Student: The target is ribosomal protein S18 acetylase RimI, from Deinococcus.

Target sequence: MPEIRPITPEDAALALPALRELRPAAPQTESVEALTAHLLAVEREGYRLAGSFEAGRTGAAAVTGYRTFTVLAFGQMLYVDDLSTLPDARGKGHARALLRWLEGEARRMGCLGLHLDSGVGSARFTAHRLYLSAGMNITAHHFEKELE

Starting minibinder: MTDEEAYRRLSELEWGYYRAYEAQQASSDPEEIARLQARQDAIVAEMKVLFRFLDARDPEAFAAWLFIPPEDFEAFLERLRQ

The two are predicted to dock like this:
Amino acid sequence: MPEIRPITPEDAALALPALRELRPAAPQTESVEALTAHLLAVEREGYRLAGSFEAGRTGAAAVTGYRTFTVLAFGQMLYVDDLSTLPDARGKGHARALLRWLEGEARRMGCLGLHLDSGVGSARFTAHRLYLSAGMNITAHHFEKELE
Amino acid sequence: MTDEEAYRRLSELEWGYYRAYEAQQASSDPEEIARLQARQDAIVAEMKVLFRFLDARDPEAFAAWLFIPPEDFEAFLERLRQ
Repeated sequence: MPEIRPITPEDAALALPALRELRPAAPQTESVEALTAHLLAVEREGYRLAGSFEAGRTGAAAVTGYRTFTVLAFGQMLYVDDLSTLPDARGKGHARALLRWLEGEARRMGCLGLHLDSGVGSARFTAHRLYLSAGMNITAHHFEKELE
Repeated sequence: MTDEEAYRRLSELEWGYYRAYEAQQASSDPEEIARLQARQDAIVAEMKVLFRFLDARDPEAFAAWLFIPPEDFEAFLERLRQ
């Protein structure tokens, strides 16, 4: 059974490999120092990390970044910004365990729902399976506009 | 329905959802948009039935399948036969 626990900015080194796997182009994942600075900066926005750990590995085998906020449409919700499993740890239940942990955290905090967005192409099919198999539904379109 | 048949159906459903979504985004016909939405909803419902079926029959294979990208799907099926 994987151990799941929060990761503070002081422990950013534990999360860096999995976050870099997910966001390799982000300057904030180039080093422990860059990630630590980012985590401290976004902490005021409510962003938190948790990791899934396995025996024989020092850092997290998988990580999730999430936050809570309240909107008129849905009340209080937990939003999953990031969910990443290291390639050599995939298929061992880490991501499913993190989603279950996030549901528990959402319930503990009084959230009415668990929410996220994912891209639509075939590169994201594995993520879609994970979310749908966890009982999530596709209920809305995501709209974006790049600003110049 | 065998496990292999179910996984092949899931592959068809995944691609079917994506194509229905793309057609819906390209349409300006409200009736076509609604029909494509109903198709997407039906696909998700069938996928969830198959998820439960496969997870109950072989949880280890199902957990592995969750991480098999489309380009590796036939290799996954070959391993499942063994």

Tutor: All structures here are computed models, and the binding outcomes drawn from them are predictions, not measurements.

Student: The first round is p.Val44Met + p.Ile68Asp. Binder Val44, in helix 2, grazes target Leu132 and Ile138, while loop residue Ile68 makes a backbone hydrogen bond to target Arg129. What happens?

Tutor: The modelled interface deteriorates sharply, so the starting design remains the baseline. The binder cannot be placed reliably, leaving no contacts to show which mutation is responsible.

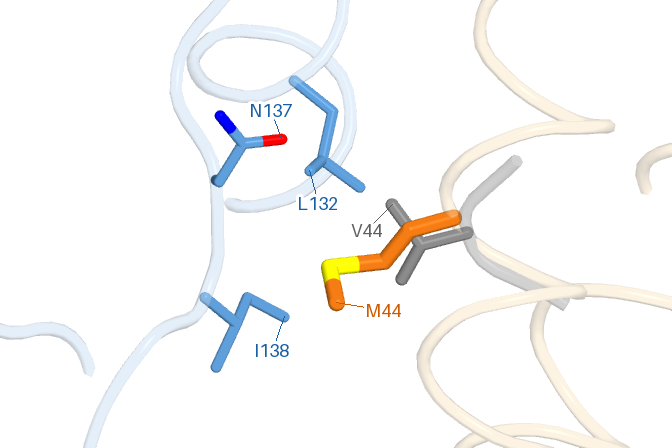
Close-up of p.Val44Met, with the old side chain gray, the new one orange, and target Leu132, Asn137 and Ile138 blue. Dashes in these pictures mark polar contacts in a single prediction; the discussion ignores those that don't recur across predictions.

Student: What about p.Tyr18Leu? This helix 1 tyrosine lies against target Val120, Gly121 and Phe125.

Tutor: The modelled interface improves, and Leu18 joins the baseline. It keeps target Gly121 and Phe125 but gives up Val120, suggesting that a smaller side chain fits this patch more easily.

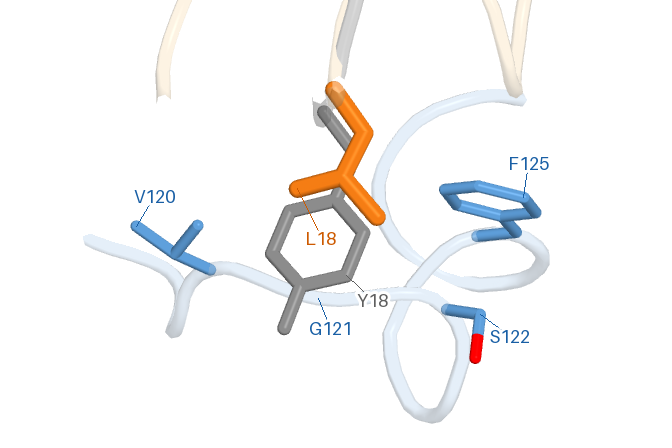
The p.Tyr18Leu site beside target Val120, Gly121 and Phe125.

Student: Next is p.Lys48Tyr + p.Pro70Met. Lys48, in helix 2, touches target Leu132 and hydrogen bonds to Asn137 and the Met136 backbone. The binder's loop residue Pro70 rests on target Phe125.

Tutor: The modelled interface deteriorates, and neither mutation is kept. Tyr48 preserves the lysine's contacts, but Met70 only brushes target Ser122, and contacts with target Arg90 and Arg96 are lost elsewhere. Losing lysine's charge or proline's rigidity could be the cause.

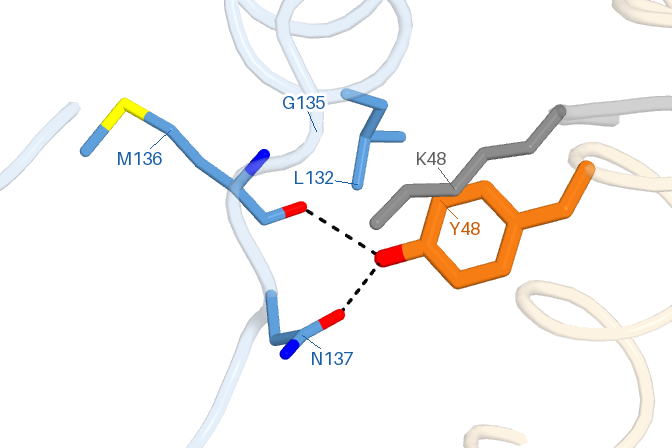
Target Leu132, Met136 and Asn137 around p.Lys48Tyr.

Student: And p.Tyr21Leu + p.Asp55Tyr? Tyr21, in helix 1, meets target Val120, and Asp55, in helix 2, forms a salt bridge with target Arg96.

Tutor: The modelled interface holds about level, so the baseline stays. Leu21 still covers target Val120, while Tyr55 has no stable partner and binder Leu66 loses target Arg96. The salt bridge appears dispensable here.

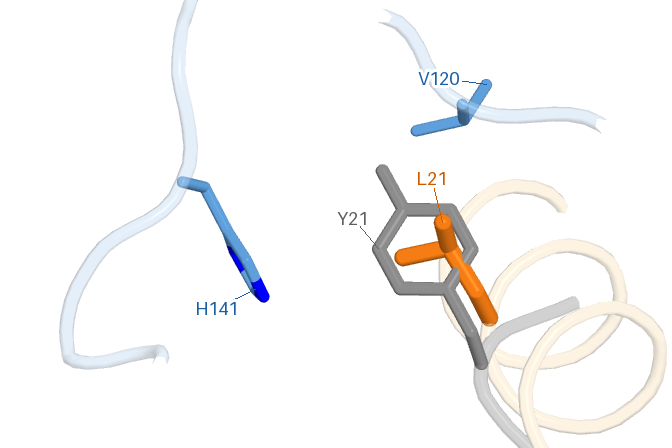
A view of p.Tyr21Leu with target Val120 and His141.

Student: How does p.Phe67Met + p.Ile68Val fare? Phe67, in helix 3, sits against target Arg90 and Gly91, next to Ile68's backbone bond with target Arg129.

Tutor: There is little change in the modelled interface, and the baseline stands. Both replacements retain those contacts, as seems reasonable for swaps between nonpolar residues.

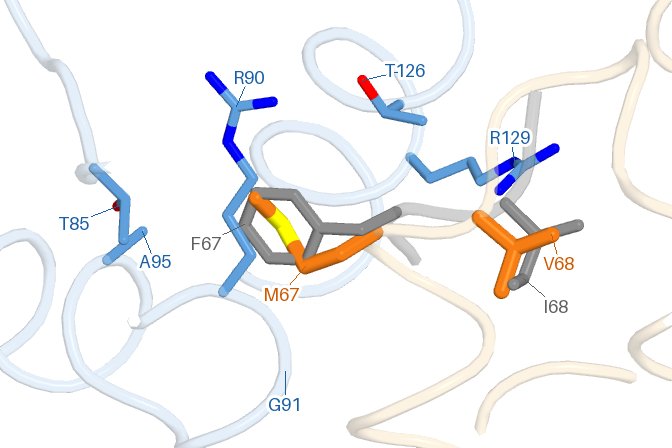
The pair p.Phe67Met + p.Ile68Val with target Arg90, Gly91 and Arg129.

Student: Consider p.Lys48Arg + p.Phe67Asp. The lysine engages target Leu132, Met136 and Asn137, and the phenylalanine target Arg90 and Gly91.

Tutor: This pair makes the modelled interface deteriorate and is dropped. Arg48 hydrogen bonds to target Asn137 and the Leu132 and Met136 backbones, but packs against Gly135 instead of Leu132. Binder Asp67 touches target Arg90 and bonds to the Gly91 backbone. The added hydrogen bonds may not repay the altered packing.

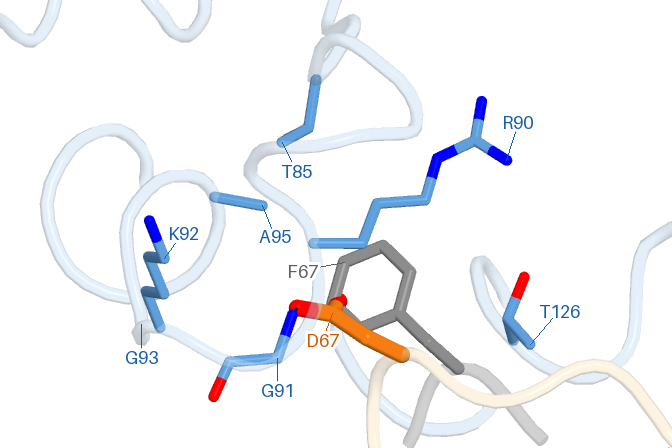
Close-up of p.Phe67Asp near target Arg90 and Gly91.

Student: What of p.Lys48Tyr + p.Ile68Asp, changing that same lysine and the isoleucine whose backbone bonds to target Arg129?

Tutor: The modelled interface deteriorates badly, leaving the baseline in place. Asp68 keeps the backbone bond, but Tyr48 merely skims target Leu132, and contacts with target Gly121, Arg96 and Arg90 fall away. Both variants containing Asp68 fare very poorly, which suggests a charge is unwelcome there.

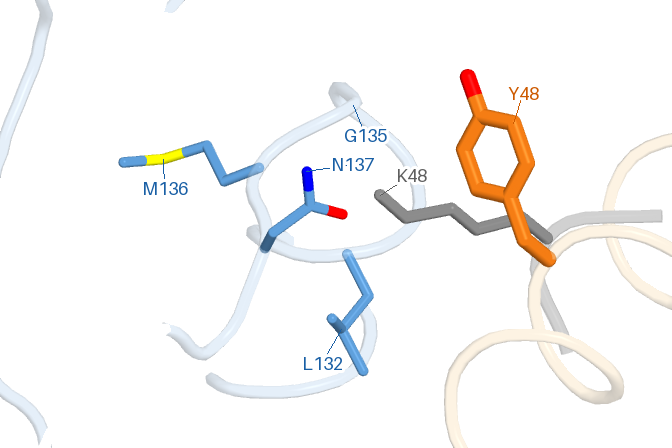
The p.Lys48Tyr site with target Leu132, Gly135, Met136 and Asn137.

Student: Then p.Leu18Asp, where the leucine contacts target Gly121 and Phe125?

Tutor: The modelled interface comes out much the same, and Leu18 stays. Asp18 retains only target Phe125. Since aspartate does about as well, leucine's advantage over tyrosine probably reflects reduced bulk more than hydrophobicity.

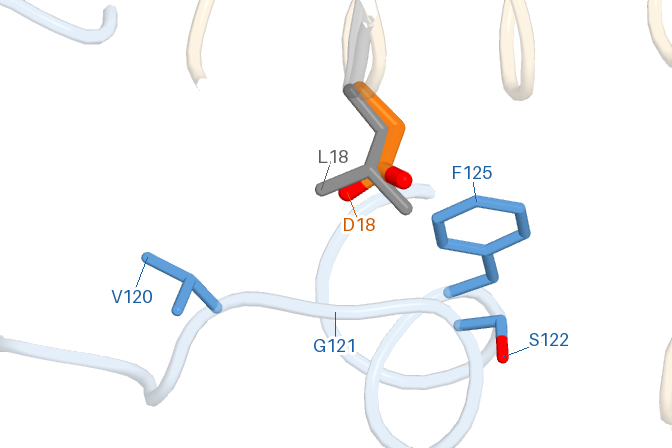
Target Gly121 and Phe125 beside p.Leu18Asp.

Student: In p.Phe67Glu + p.Pro70Val, the old residues lean on target Arg90 and Gly91, and on target Phe125, respectively. What follows?

Tutor: The modelled interface neither improves nor deteriorates appreciably, so the baseline is unchanged. Glu67 keeps its neighbours and adds a hydrogen bond to the target's Gly91 backbone, while Val70 still reaches target Phe125. Neither original ring seems essential.

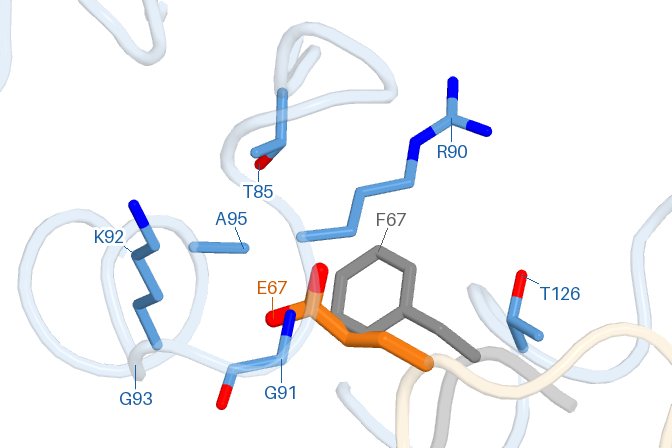
A view of p.Phe67Glu with target Arg90, Gly91 and Lys92.

Student: How about p.Asp55Glu + p.Phe67Asp? Asp55 pairs with target Arg96, and Phe67 again starts against target Arg90 and Gly91.

Tutor: With these the modelled interface stays roughly even, and neither is adopted. Glu55 maintains the salt bridge, and Asp67 keeps the packing while bonding to the target's Gly91 backbone. Tolerance of Asp67 here points toward Arg48 as the earlier problem, without proving it.

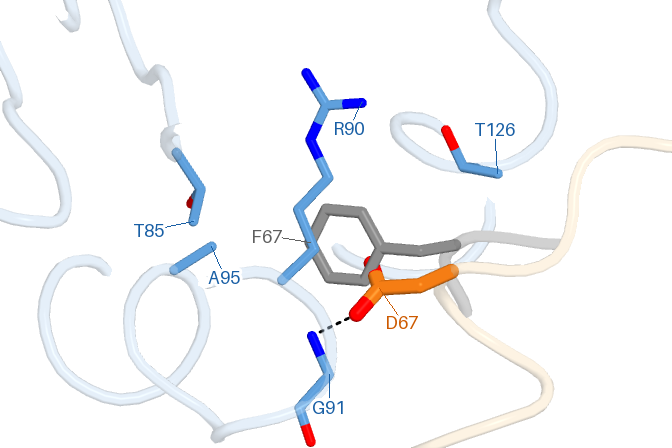
The p.Phe67Asp site among target Thr85, Arg90 and Gly91.

Student: The next round is p.Ala64Arg + p.Phe73Leu. Ala64, in helix 3, just grazes target Gly91, and Phe73, in helix 4, has no persistent target contact.

Tutor: The modelled interface improves, and both mutations enter the baseline. Arg64 still only grazes target Gly91 and Leu73 gains no partner, so the contacts do not explain the gain.

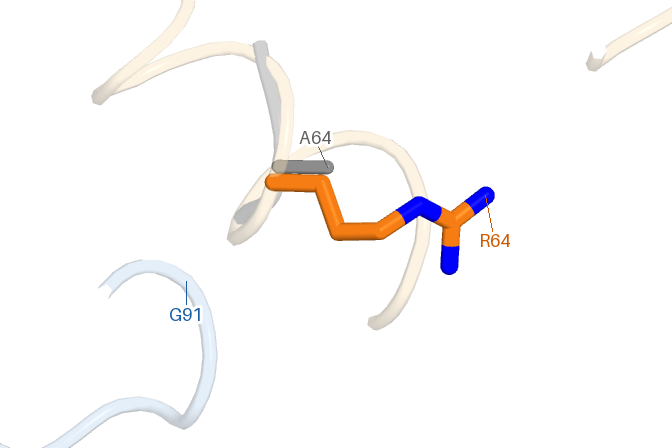
Close-up of p.Ala64Arg with target Gly91.

Student: What does p.Glu14Trp + p.Val44Leu do? Glu14, in helix 1, lies against target Phe125 and Arg129, forming a salt bridge with the arginine. Binder Val44 lightly touches target Leu132 and Ile138.

Tutor: The modelled interface deteriorates severely, and both are discarded. No dependable bound arrangement emerges. Replacing a charge partner with a bulky ring is a plausible cause, though Leu44 may contribute.

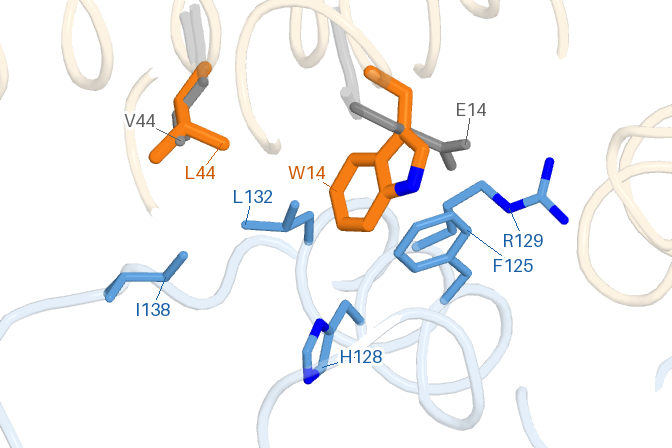
The pair p.Glu14Trp + p.Val44Leu with target Phe125, Arg129, Leu132 and Ile138.

Student: And p.Gln24Thr, at a helix 1 glutamine that scarcely reaches target His141?

Tutor: The modelled interface is essentially unaffected, and Gln24 remains. Thr24 makes no lasting contact, so that faint touch probably contributes little.

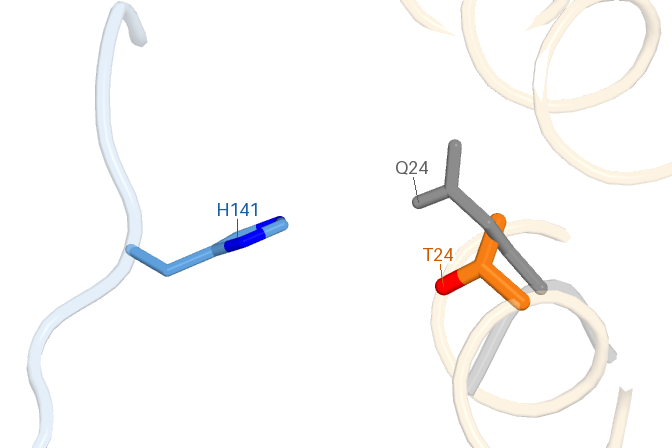
Target His141 beside p.Gln24Thr.

Student: What about p.Ile68Gln alone, at the loop position with the backbone bond to target Arg129?

Tutor: The modelled interface deteriorates steeply, so Ile68 is retained. Gln68 preserves the bond, although binder Leu66 loses target Leu130. With valine tolerated and both aspartate variants poor, a nonpolar side chain may be needed to hold this loop in shape.

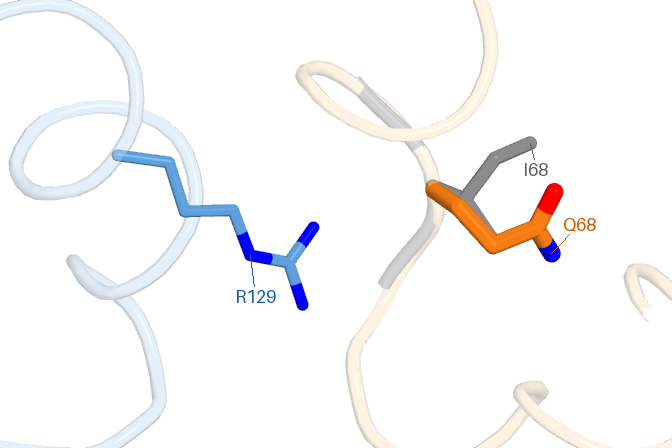
A view of p.Ile68Gln with target Arg129.

Student: Now p.Phe51Ile + p.Leu66His. In this baseline, Phe51 of helix 2 covers target Arg129, Leu132 and Ser133, while Leu66 of binder helix 3 meets target Arg96, Arg129 and Leu130.

Tutor: A large deterioration of the modelled interface keeps both out. Ile51 loses target Arg129, and His66 holds only target Leu130. Binder Lys48 and Asp55 also lose contacts, despite gains elsewhere at target His141 and Ile138. Disturbing this central hydrophobic packing may shift the whole binder.

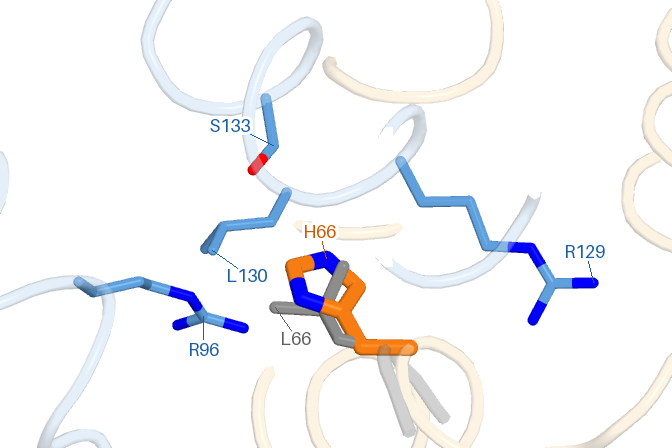
The p.Leu66His site with target Arg96, Arg129 and Leu130.

Student: How does p.Ser11Val + p.Ala63Glu turn out? Ser11, in helix 1, has no regular target partner, and Ala63, in helix 3, brushes target Gly91.

Tutor: Here the modelled interface improves, and the pair is carried forward. Glu63 forms a salt bridge with target Arg96, packs against it and Gly93, and hydrogen bonds to the Gly93 backbone. Binder Val11 only skims target Arg129. Binder Glu14 and Pro70 lose their packing against target Arg129 and Phe125, respectively. Glu63's complementary charge is the likelier explanation, but no variant separates the two mutations.

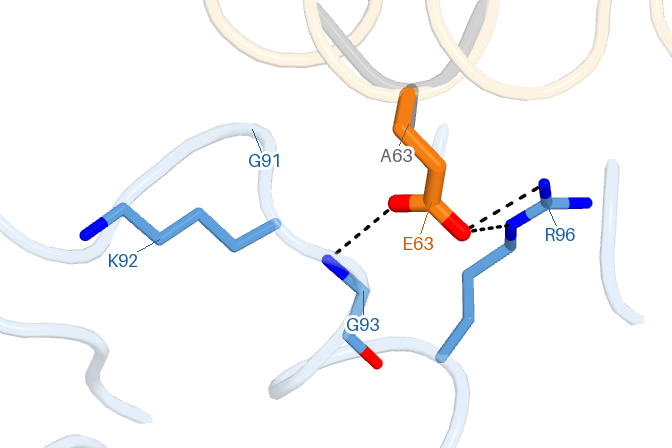
Close-up of p.Ala63Glu with target Gly91, Gly93 and Arg96.

Student: Take p.Glu14Leu + p.Tyr17Leu, both in helix 1. Glu14 touches target Phe125 and bridges to Arg129, while Tyr17 rests on target Ile138.

Tutor: The modelled interface deteriorates, and the baseline holds. Leu14 contacts target Phe125 and Arg129 but cannot form a salt bridge, and Leu17 hardly reaches target Leu132 and Ile138. Neighbouring contacts rearrange too. Lost charge pairing, shorter reach or both could be responsible.

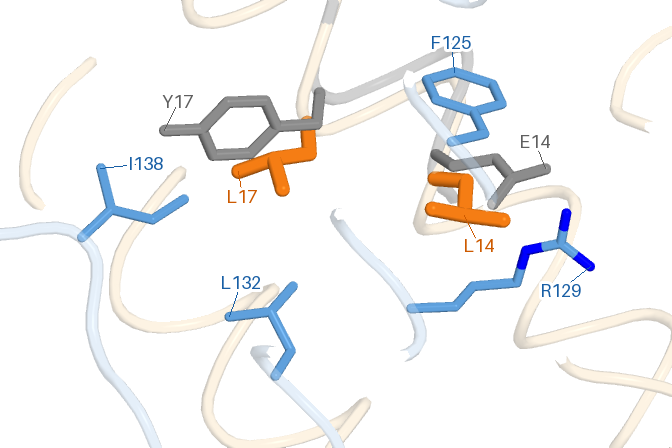
The pair p.Glu14Leu + p.Tyr17Leu with target Phe125, Arg129, Leu132 and Ile138.

Student: And p.Glu14Tyr + p.Phe67Ile? Glu14 has those same partners, and Phe67 now lies against target Thr85, Arg90 and Gly91.

Tutor: The modelled interface deteriorates greatly, and neither is kept. The binder has no trustworthy placement. Every variant lacking Glu14 fares worse, suggesting its salt bridge matters, although each carries a second mutation.

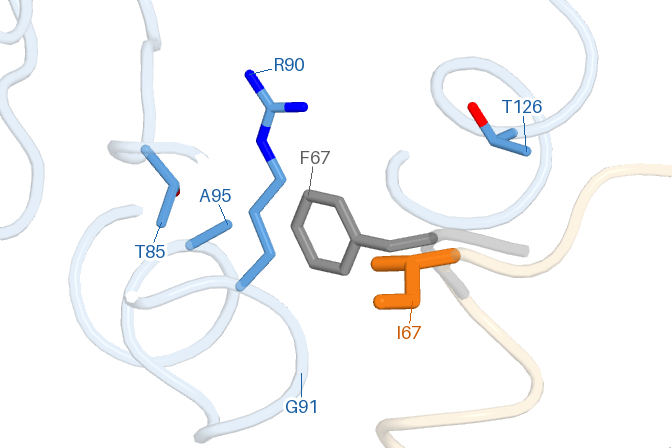
Target Thr85, Arg90 and Gly91 around p.Phe67Ile.

Student: Which design ranks highest overall?

Tutor: The one carrying p.Ser11Val + p.Tyr18Leu + p.Ala63Glu + p.Ala64Arg + p.Phe73Leu. Its modelled interface is confidently predicted and far better than the starting one.

Its sequence: MTDEEAYRRLVELEWGYLRAYEAQQASSDPEEIARLQARQDAIVAEMKVLFRFLDARDPEAFERWLFIPPEDLEAFLERLRQ

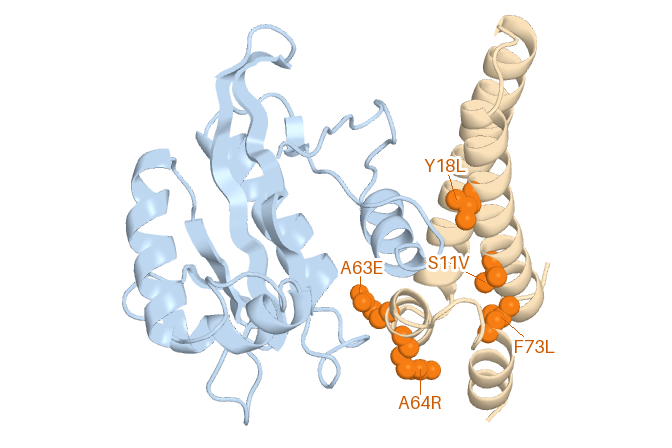
The whole final complex, with the target pale blue, the binder pale orange and side chains that differ from the start as orange spheres.

Student: So what does this target want from a binder?

Tutor: The predictions favor hydrophobic packing around target Phe125, Arg129, Leu132 and Ile138, supplied by binder Trp15, Tyr17, Met47, Phe51, Trp65 and Leu66. They also favor acidic partners for the target's arginines: Glu14 for Arg129 and probably Glu63 for Arg96. Binder Lys48 adds hydrogen bonds to target Met136 and Asn137. Position 18 does better with something smaller than tyrosine, and position 68 with a branched nonpolar residue, while 21, 24, 55 and 67 accept some variety.

The predictions argue against a polar residue at 68 and, less certainly because the mutations come in pairs, against replacing Glu14, enlarging Val44 or Lys48, or disturbing Phe51 and Leu66 together.